Nanobody recognition of a SPOR domain-containing protein

The target is a SPOR domain-containing protein from a Peptococcaceae bacterium.

Target sequence: MADWINGPCFYVSCVDGDKFVLLAGPFRTHQEALDLVDKAAKLACKLDRKAAFYSFGTVKMADGHKQGILNKYLGV

Starting nanobody, numbered sequentially along its chain: QVQLQESGGGLVQAGGSLRLSCVASGRDARMLSVVWFRQAPGKERKFVAAIKDGDTDYAESVKGRFTISRDNAKNTVHLQMNSLKPEDTAVYYCHSVLSDDRLHYWGKGTQVTVSS

Structure prediction before any mutation:
């Protein structure tokens, strides 16, 4: 079973042109997501050269059903 | 919660110009990266232009006609839109991540209508 959070949670996220993408999470605290934004952004840039122009940040979500696409690479 | 505010939209004839502005009102946080999108009626929202750390990127359909710029003193980003065409008609939205909380913010949009 994938770990998920029932209730408000945070992710590291980006806006990739017209796409909104969850990079890392879910996390129970905003600080956990904040601590990983720069690491996730650097990793995204290594994997996709266009990521240099993506808008990296954090987002609060109503639940943590989805896993961030970089979780495996980030060790989360 | 703070919202981004777009302004400068309106009705203009083809070949004309408009200058859009995006601000993070009520807050002293810097907009880290700013992206403009547009959405025409019945269409998906599409990327227009971005500015990040002084670097810019544009959709191919607007290159050479639109210029994105930042006024750091006013914490404002502008989109200068020249040589406007009817196909530029859309609601224009700005998006940013603010420096203080690193959260994503969107504006409500500003209508641009280009008549032929």
């Amino acid at each position: 079973m994938a770990d998920w959070i029932n209730g408000p949670c945070f992710y590291v996220s980006c806006v990739d042109g017209d796409k909104f993408v969850l990079l890392a999470g879910p996390f129970r605290t905003h600080q956990e997501a904040l601590d990983l934004v720069d690491k996730a952004a650097k990793l995204a840039c290594k994997l996709d050269r266009k990521a240099a122009f993506y808008s990296f940040g954090t987002v609060k979500m109503a639940d943590g059903h989805k896993q961030g696409i970089l979780n495996k690479y980030l060790g989360v | 919660q703070v919202q981004l505010q777009e302004s400068g939209g309106g009705l203009v004839q083809a070949g004309g110009s408009l200058r859009l502005s995006c601000v993070a009102s009520g807050r002293d946080a810097r907009m880290l990266s700013v992206v403009w999108f547009r959405q025409a009626p019945g269409k998906e929202r599409k990327f227009v232009a971005a500015i990040k750390d002084g670097d810019t990127d544009y959709a191919e359909s607007v290159k050479g006609r639109f210029t994105i710029s930042r006024d750091n003193a006013k914490n404002t980003v502008h989109l200068q839109m020249n040589s406007l065409k009817p196909e530029d008609t859309a609601v224009y939205y700005c998006h940013s991540v603010l420096s203080d909380d690193r959260l994503h913010y969107w504006g409500k949009g500003t209508q641009v209508t280009v008549s032929s």

All structures and changes in binding described here are computed predictions, untested by experiment.

Step 1. The mutation D57N, in the binder's CDR2, leaves predicted binding about the same. Aspartate and asparagine are close in shape, and each rests against target F53, so the negative charge appears to add little to this contact. The starting design remains the baseline, the best design so far and the one on which the next mutation is made.

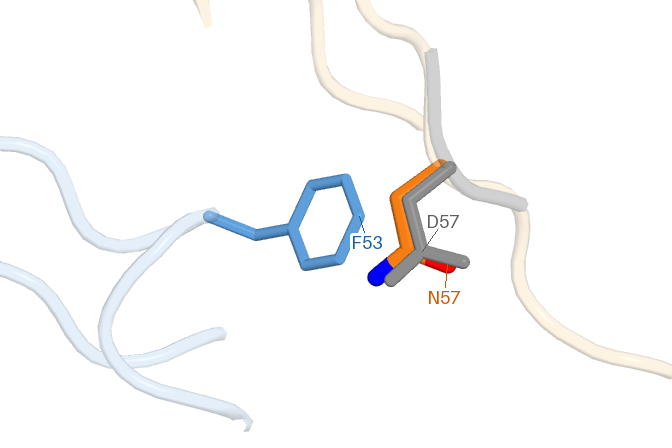
D57N beside target F53, with the old side chain in gray, the new one in orange and the target in blue. Each close-up shows one of several predicted models, with close polar atoms joined by dashes; the text follows the consensus of the predictions, so the two can differ.

Step 2. With S33T in CDR1, predicted binding is much stronger. The serine's hydrogen bond to target S55 gives way to a packing contact with the same residue, and binder A50 now meets target F53. Threonine's extra methyl group probably gives a closer fit, worth more here than the hydrogen bond. T33 enters the baseline.

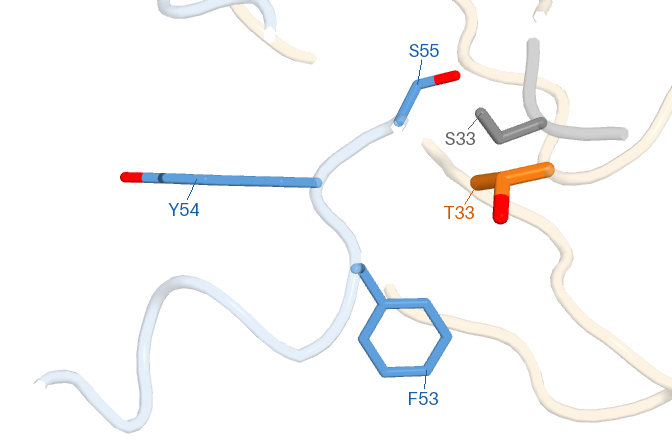
S33T with target F53, Y54 and S55.

Step 3. V97R, in CDR3, is expected to reduce affinity greatly. Valine lies against target S55, F56 and G57, whereas the arginine variant cannot be placed reliably on the target, leaving its contacts unknown. A long, charged side chain plausibly fits poorly where a compact nonpolar one sat. Valine stays.

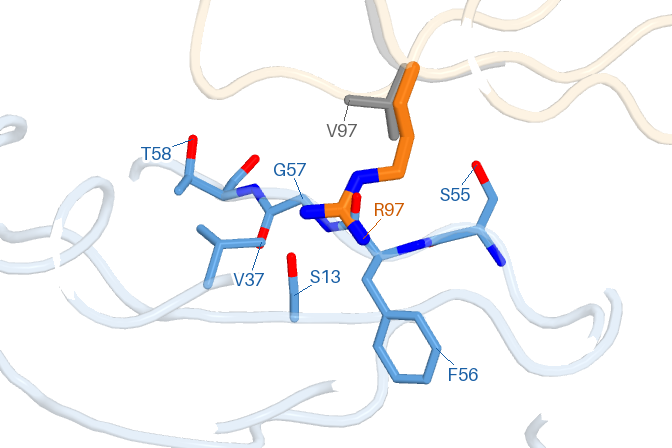
V97R laid onto the earlier design's pose, near target S13, V37 and S55 to T58.

Step 4. The modelled interface improves with V35L in CDR1. Valine only grazes target F53 and S55, while leucine, longer by one carbon, settles against target V15 and S55. The added reach seems to fill space that valine leaves open, bringing nonpolar surfaces together. L35 is carried forward alongside T33.

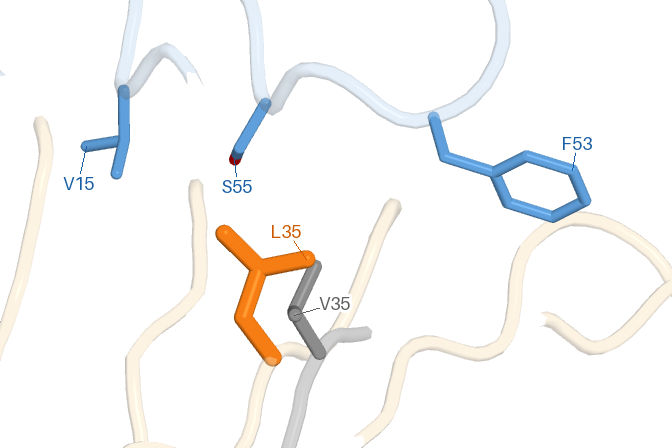
V35L with target V15, F53 and S55.

Step 5. L103R, in CDR3, is predicted to be helpful. Leucine contacts target H30 and T58, and arginine keeps only the H30 contact, so the contacts do not explain the gain. One possibility is that a longer side chain with a polar end suits these surroundings better. The baseline now carries T33, L35 and R103.

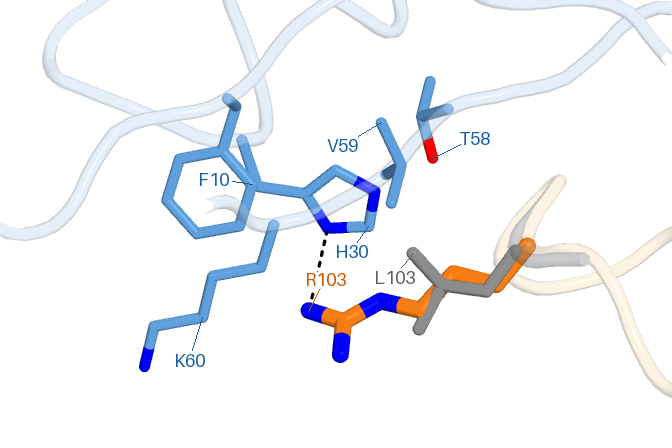
L103R near target F10, H30, T58, V59 and K60.

Step 6. Reversing a CDR3 charge with D101K has little effect on expected affinity. Both residues form backbone hydrogen bonds with target H30 and T58, and lysine also leans on H30. Bonds made through the main chain can survive a change of side chain, which may account for the tolerance. The baseline keeps D101.

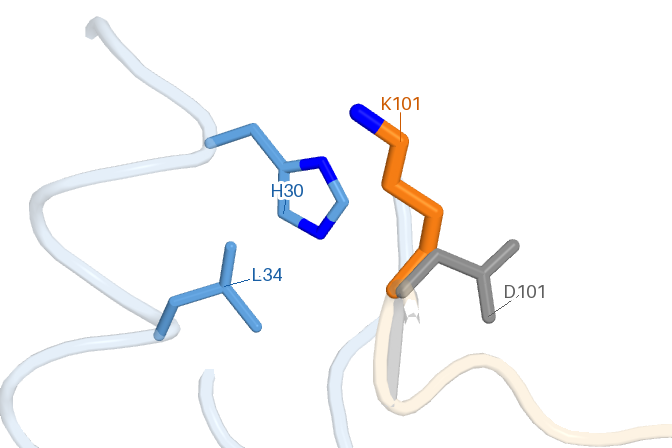
D101K beside target H30 and L34.

Step 7. H104R, also in CDR3, makes predicted binding much weaker. Histidine hydrogen-bonds to target S13 and nestles among target C14, V15, F20 and G57. Arginine forms hydrogen bonds with target S13 and S55, plus a main-chain bond with T58, but gives up F20 and G57. Elsewhere, binder F47 gains contacts with target G17 and D18, and binder K52 with the backbone of target Y54, while binder L35 loses target S55 and binder H95 loses target V15. The new contacts apparently fail to repay the disturbed packing, and histidine is retained.

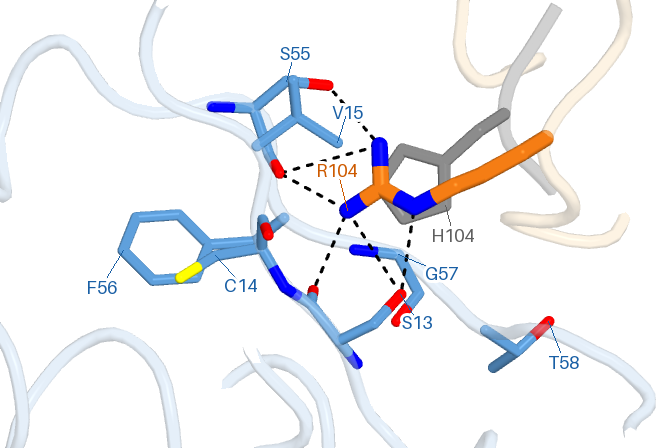
H104R among target S13 to V15 and S55 to T58.

Step 8. G54S, in CDR2, is predicted to be harmless but brings no clear gain. Neither glycine nor serine makes a lasting contact with the target, so a small added side chain presumably has little to affect. The baseline is unchanged.

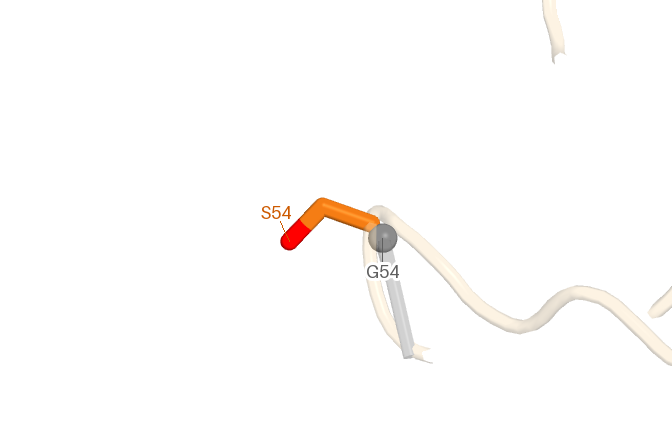
G54S, with no target residue near enough to be drawn.

Step 9. With T33Y in CDR1, the modelled interface deteriorates. Tyrosine keeps threonine's contact with target S55 and extends to target F56. Binder H95 gains a hydrogen bond to S55, but binder L35 loses its hold on that residue. The aromatic ring may be too bulky to let its neighbors sit well, which would make threonine a useful middle size between serine and tyrosine. T33 stays.

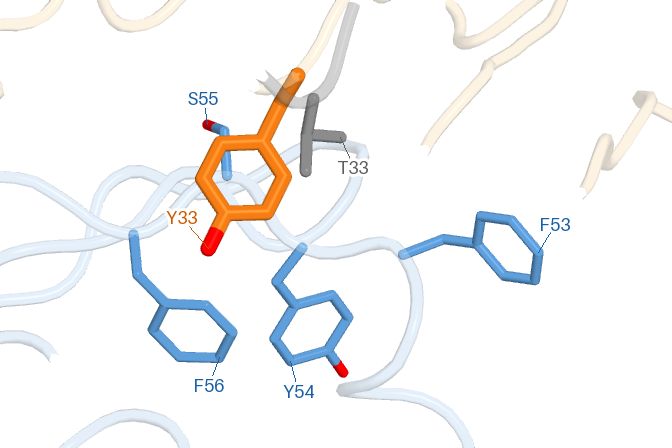
T33Y with target F53, Y54, S55 and F56.

Step 10. The CDR3 mutation H104I is predicted to be very harmful. No dependable model of the complex emerges, so the new contacts cannot be described. Isoleucine has neither a polar group to bond with target S13 nor a flat ring to lie among the nearby strand residues, suggesting that hydrophobic bulk alone is insufficient. The mutation is dropped.

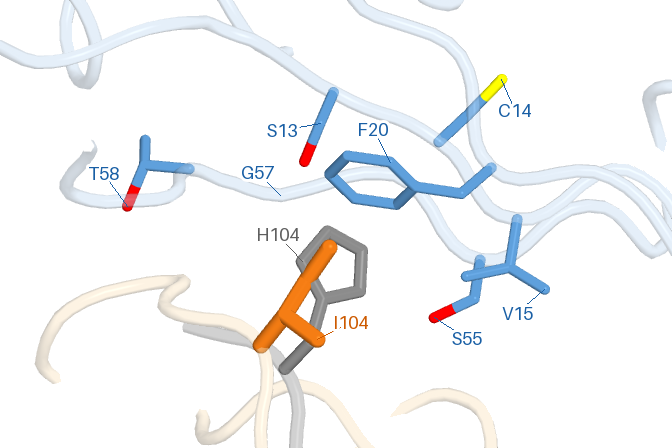
H104I with nearby target residues, including S13, V15, F20 and G57.

Step 11. Predicted binding is much weaker after L35G in CDR1. Leucine's contacts with target V15 and S55 vanish with the side chain, and binder A50 and K52 both lose touch with target F53. The gap, perhaps together with glycine's flexibility, seems to loosen the adjoining CDR2 patch as well. Leucine is kept.

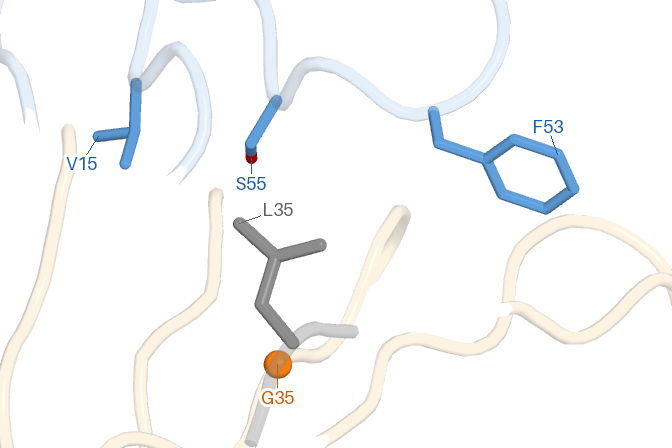
L35G with target V15, F53 and S55.

Step 12. V97G, in CDR3, is expected to reduce affinity sharply. Where valine covers target S55, F56 and G57, glycine merely brushes S55. Binder H104 picks up target F56, but binder L35 loses target S55 and binder R102 loses a backbone hydrogen bond to target T58. Taken with V97R, this points to a site that needs filling by a compact side chain. V97 remains.

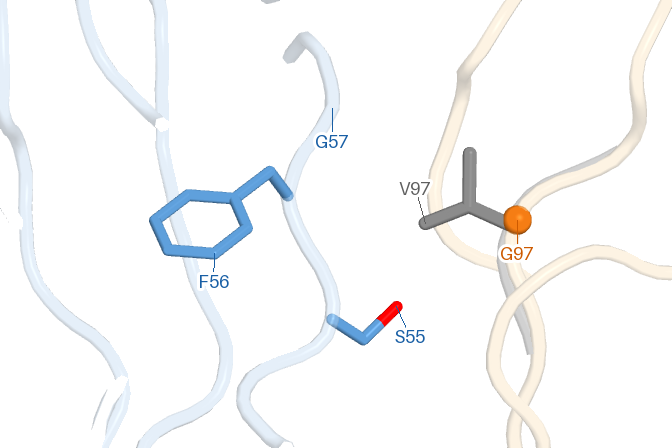
V97G beside target S55, F56 and G57.

Step 13. The modelled interface deteriorates severely with H104E in CDR3. The variant's position on the target is too uncertain for contacts to be assigned. Glutamate can accept hydrogen bonds, but it would bring a charge, and no ring, to the largely nonpolar patch around target V15 and F20. Since basic, aliphatic and acidic replacements all fare badly, histidine's combination of shape and polarity is probably what counts. It stays in the baseline.

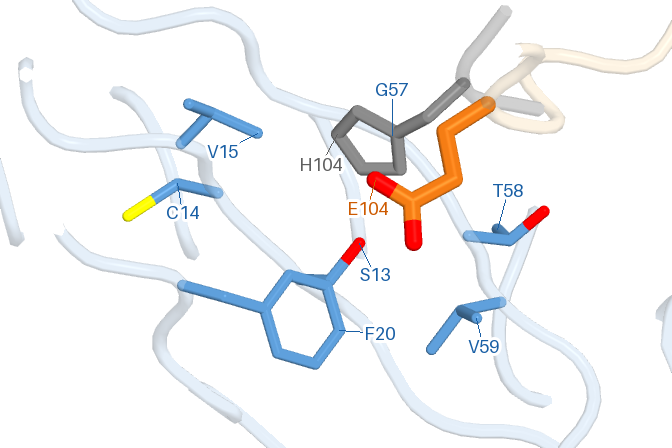
H104E with nearby target residues, including S13, C14, V15 and F20.

Step 14. H95N, at the beginning of CDR3, gives much weaker predicted binding. Histidine sits against target V15, whereas the smaller asparagine scarcely reaches V15 or S55. Binder L35 also parts from target S55, and binder A50 and K52 from target F53. As with L35G, removing bulk near V15 appears to unsettle contacts beyond the mutated site. H95 is retained.

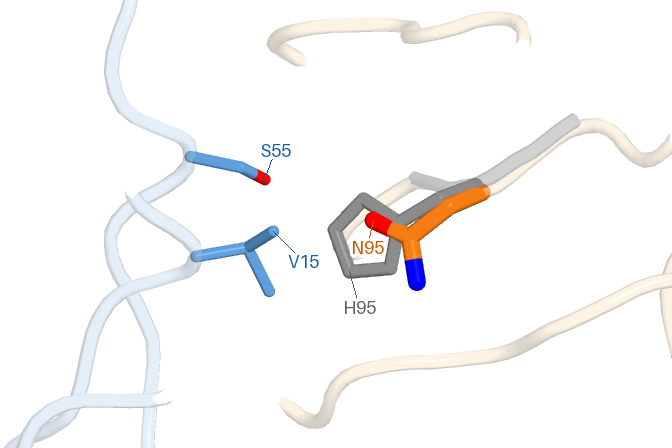
H95N with target V15 and S55.

Step 15. R103Y, in CDR3, leaves expected affinity essentially level. Tyrosine preserves arginine's contact with target H30 and adds target T58 and V59, to no evident benefit. A positive charge therefore seems unnecessary here, and what arginine and tyrosine share over leucine is greater length and a polar tip. The baseline keeps R103.

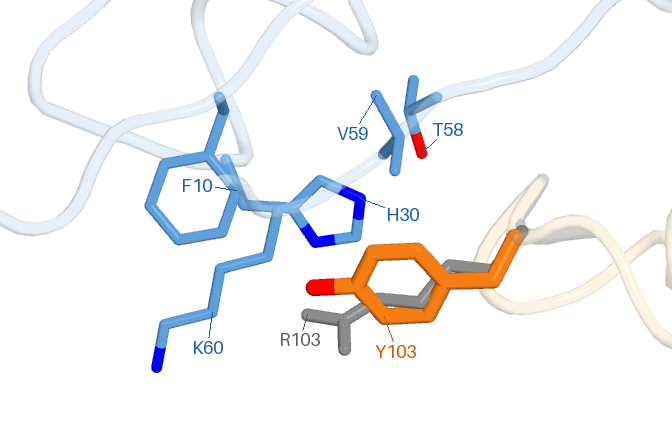
R103Y near target F10, H30, T58, V59 and K60.

Step 16. The CDR2 mutation T56M is predicted to be neutral. Threonine and methionine alike only skim target F53, so the longer, more hydrophobic side chain apparently finds little further surface to cover. It is not carried forward.

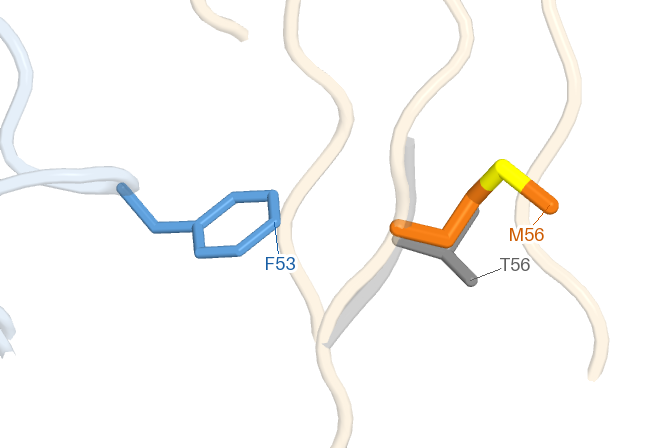
T56M beside target F53.

Step 17. L35V, which restores the original CDR1 residue, is expected to reduce affinity. Leucine's packing against target V15 and S55 is replaced by a glancing contact with target F53. This mirrors step 4, now with R103 present in the binder, and supports the inference that reach matters at position 35. Leucine stays.

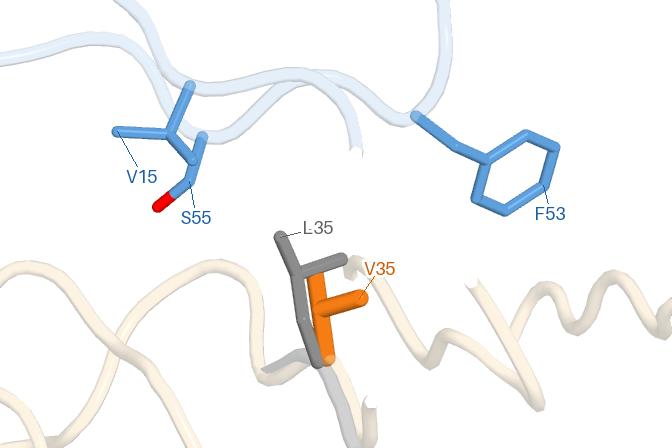
L35V with target V15, F53 and S55.

Step 18. With D57T in CDR2, predicted binding hardly moves. Threonine lies against target F53 just as aspartate and asparagine do, suggesting that several small polar side chains can serve this contact. D57 is kept.

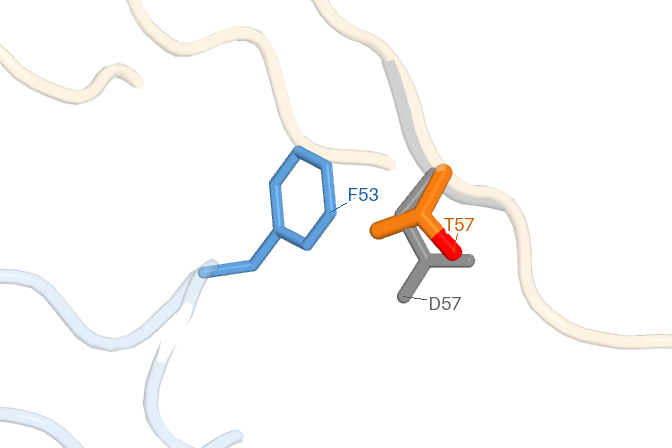
D57T beside target F53.

The best design overall is the baseline reached in step 5, carrying S33T, V35L and L103R. Its predicted binding is much stronger than that of the starting nanobody, although its interface is modelled with only moderate confidence.

Final sequence: QVQLQESGGGLVQAGGSLRLSCVASGRDARMLTVLWFRQAPGKERKFVAAIKDGDTDYAESVKGRFTISRDNAKNTVHLQMNSLKPEDTAVYYCHSVLSDDRRHYWGKGTQVTVSS

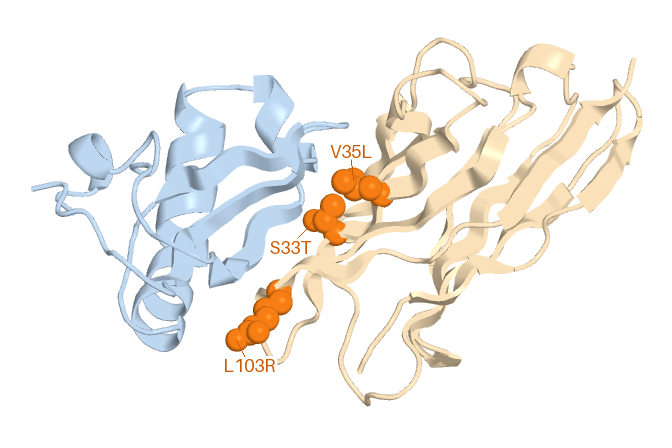
The final complex, with the target in pale blue, the binder in pale orange and the side chains that differ from the start as orange spheres.

The predictions favor a binder that fits closely over the target's strand residues S13 to V15 and S55 to G57. Binder positions 33, 35, 95, 97 and 104 carry this fit. Among the residues tried, position 33 prefers the small, branched threonine against target S55, and position 35 a leucine long enough to reach target V15 and S55. Position 97 prefers a compact nonpolar valine. Histidine is favored at 95, where it meets target V15, and at 104, where it combines packing with a hydrogen bond to target S13.

Around this core, binder position 103 does best with a long, polar-tipped side chain near target H30, while binder positions 54, 56, 57 and 101 tolerate the mutations tried without benefit. Binder R102 forms a salt bridge with target D38 and backbone hydrogen bonds with target T58, and the binder's framework residues F37 and W106 help cover target V15, though no step tests their importance.

The predictions argue against shrinking the binder's side chains at 35, 95 or 97, against bulky replacements such as tyrosine at 33 or arginine at 97, and against exchanging H104 for a charged or aliphatic residue. On this surface, they favor side chains of matching size and shape over extra hydrogen bonds gained at the cost of packing.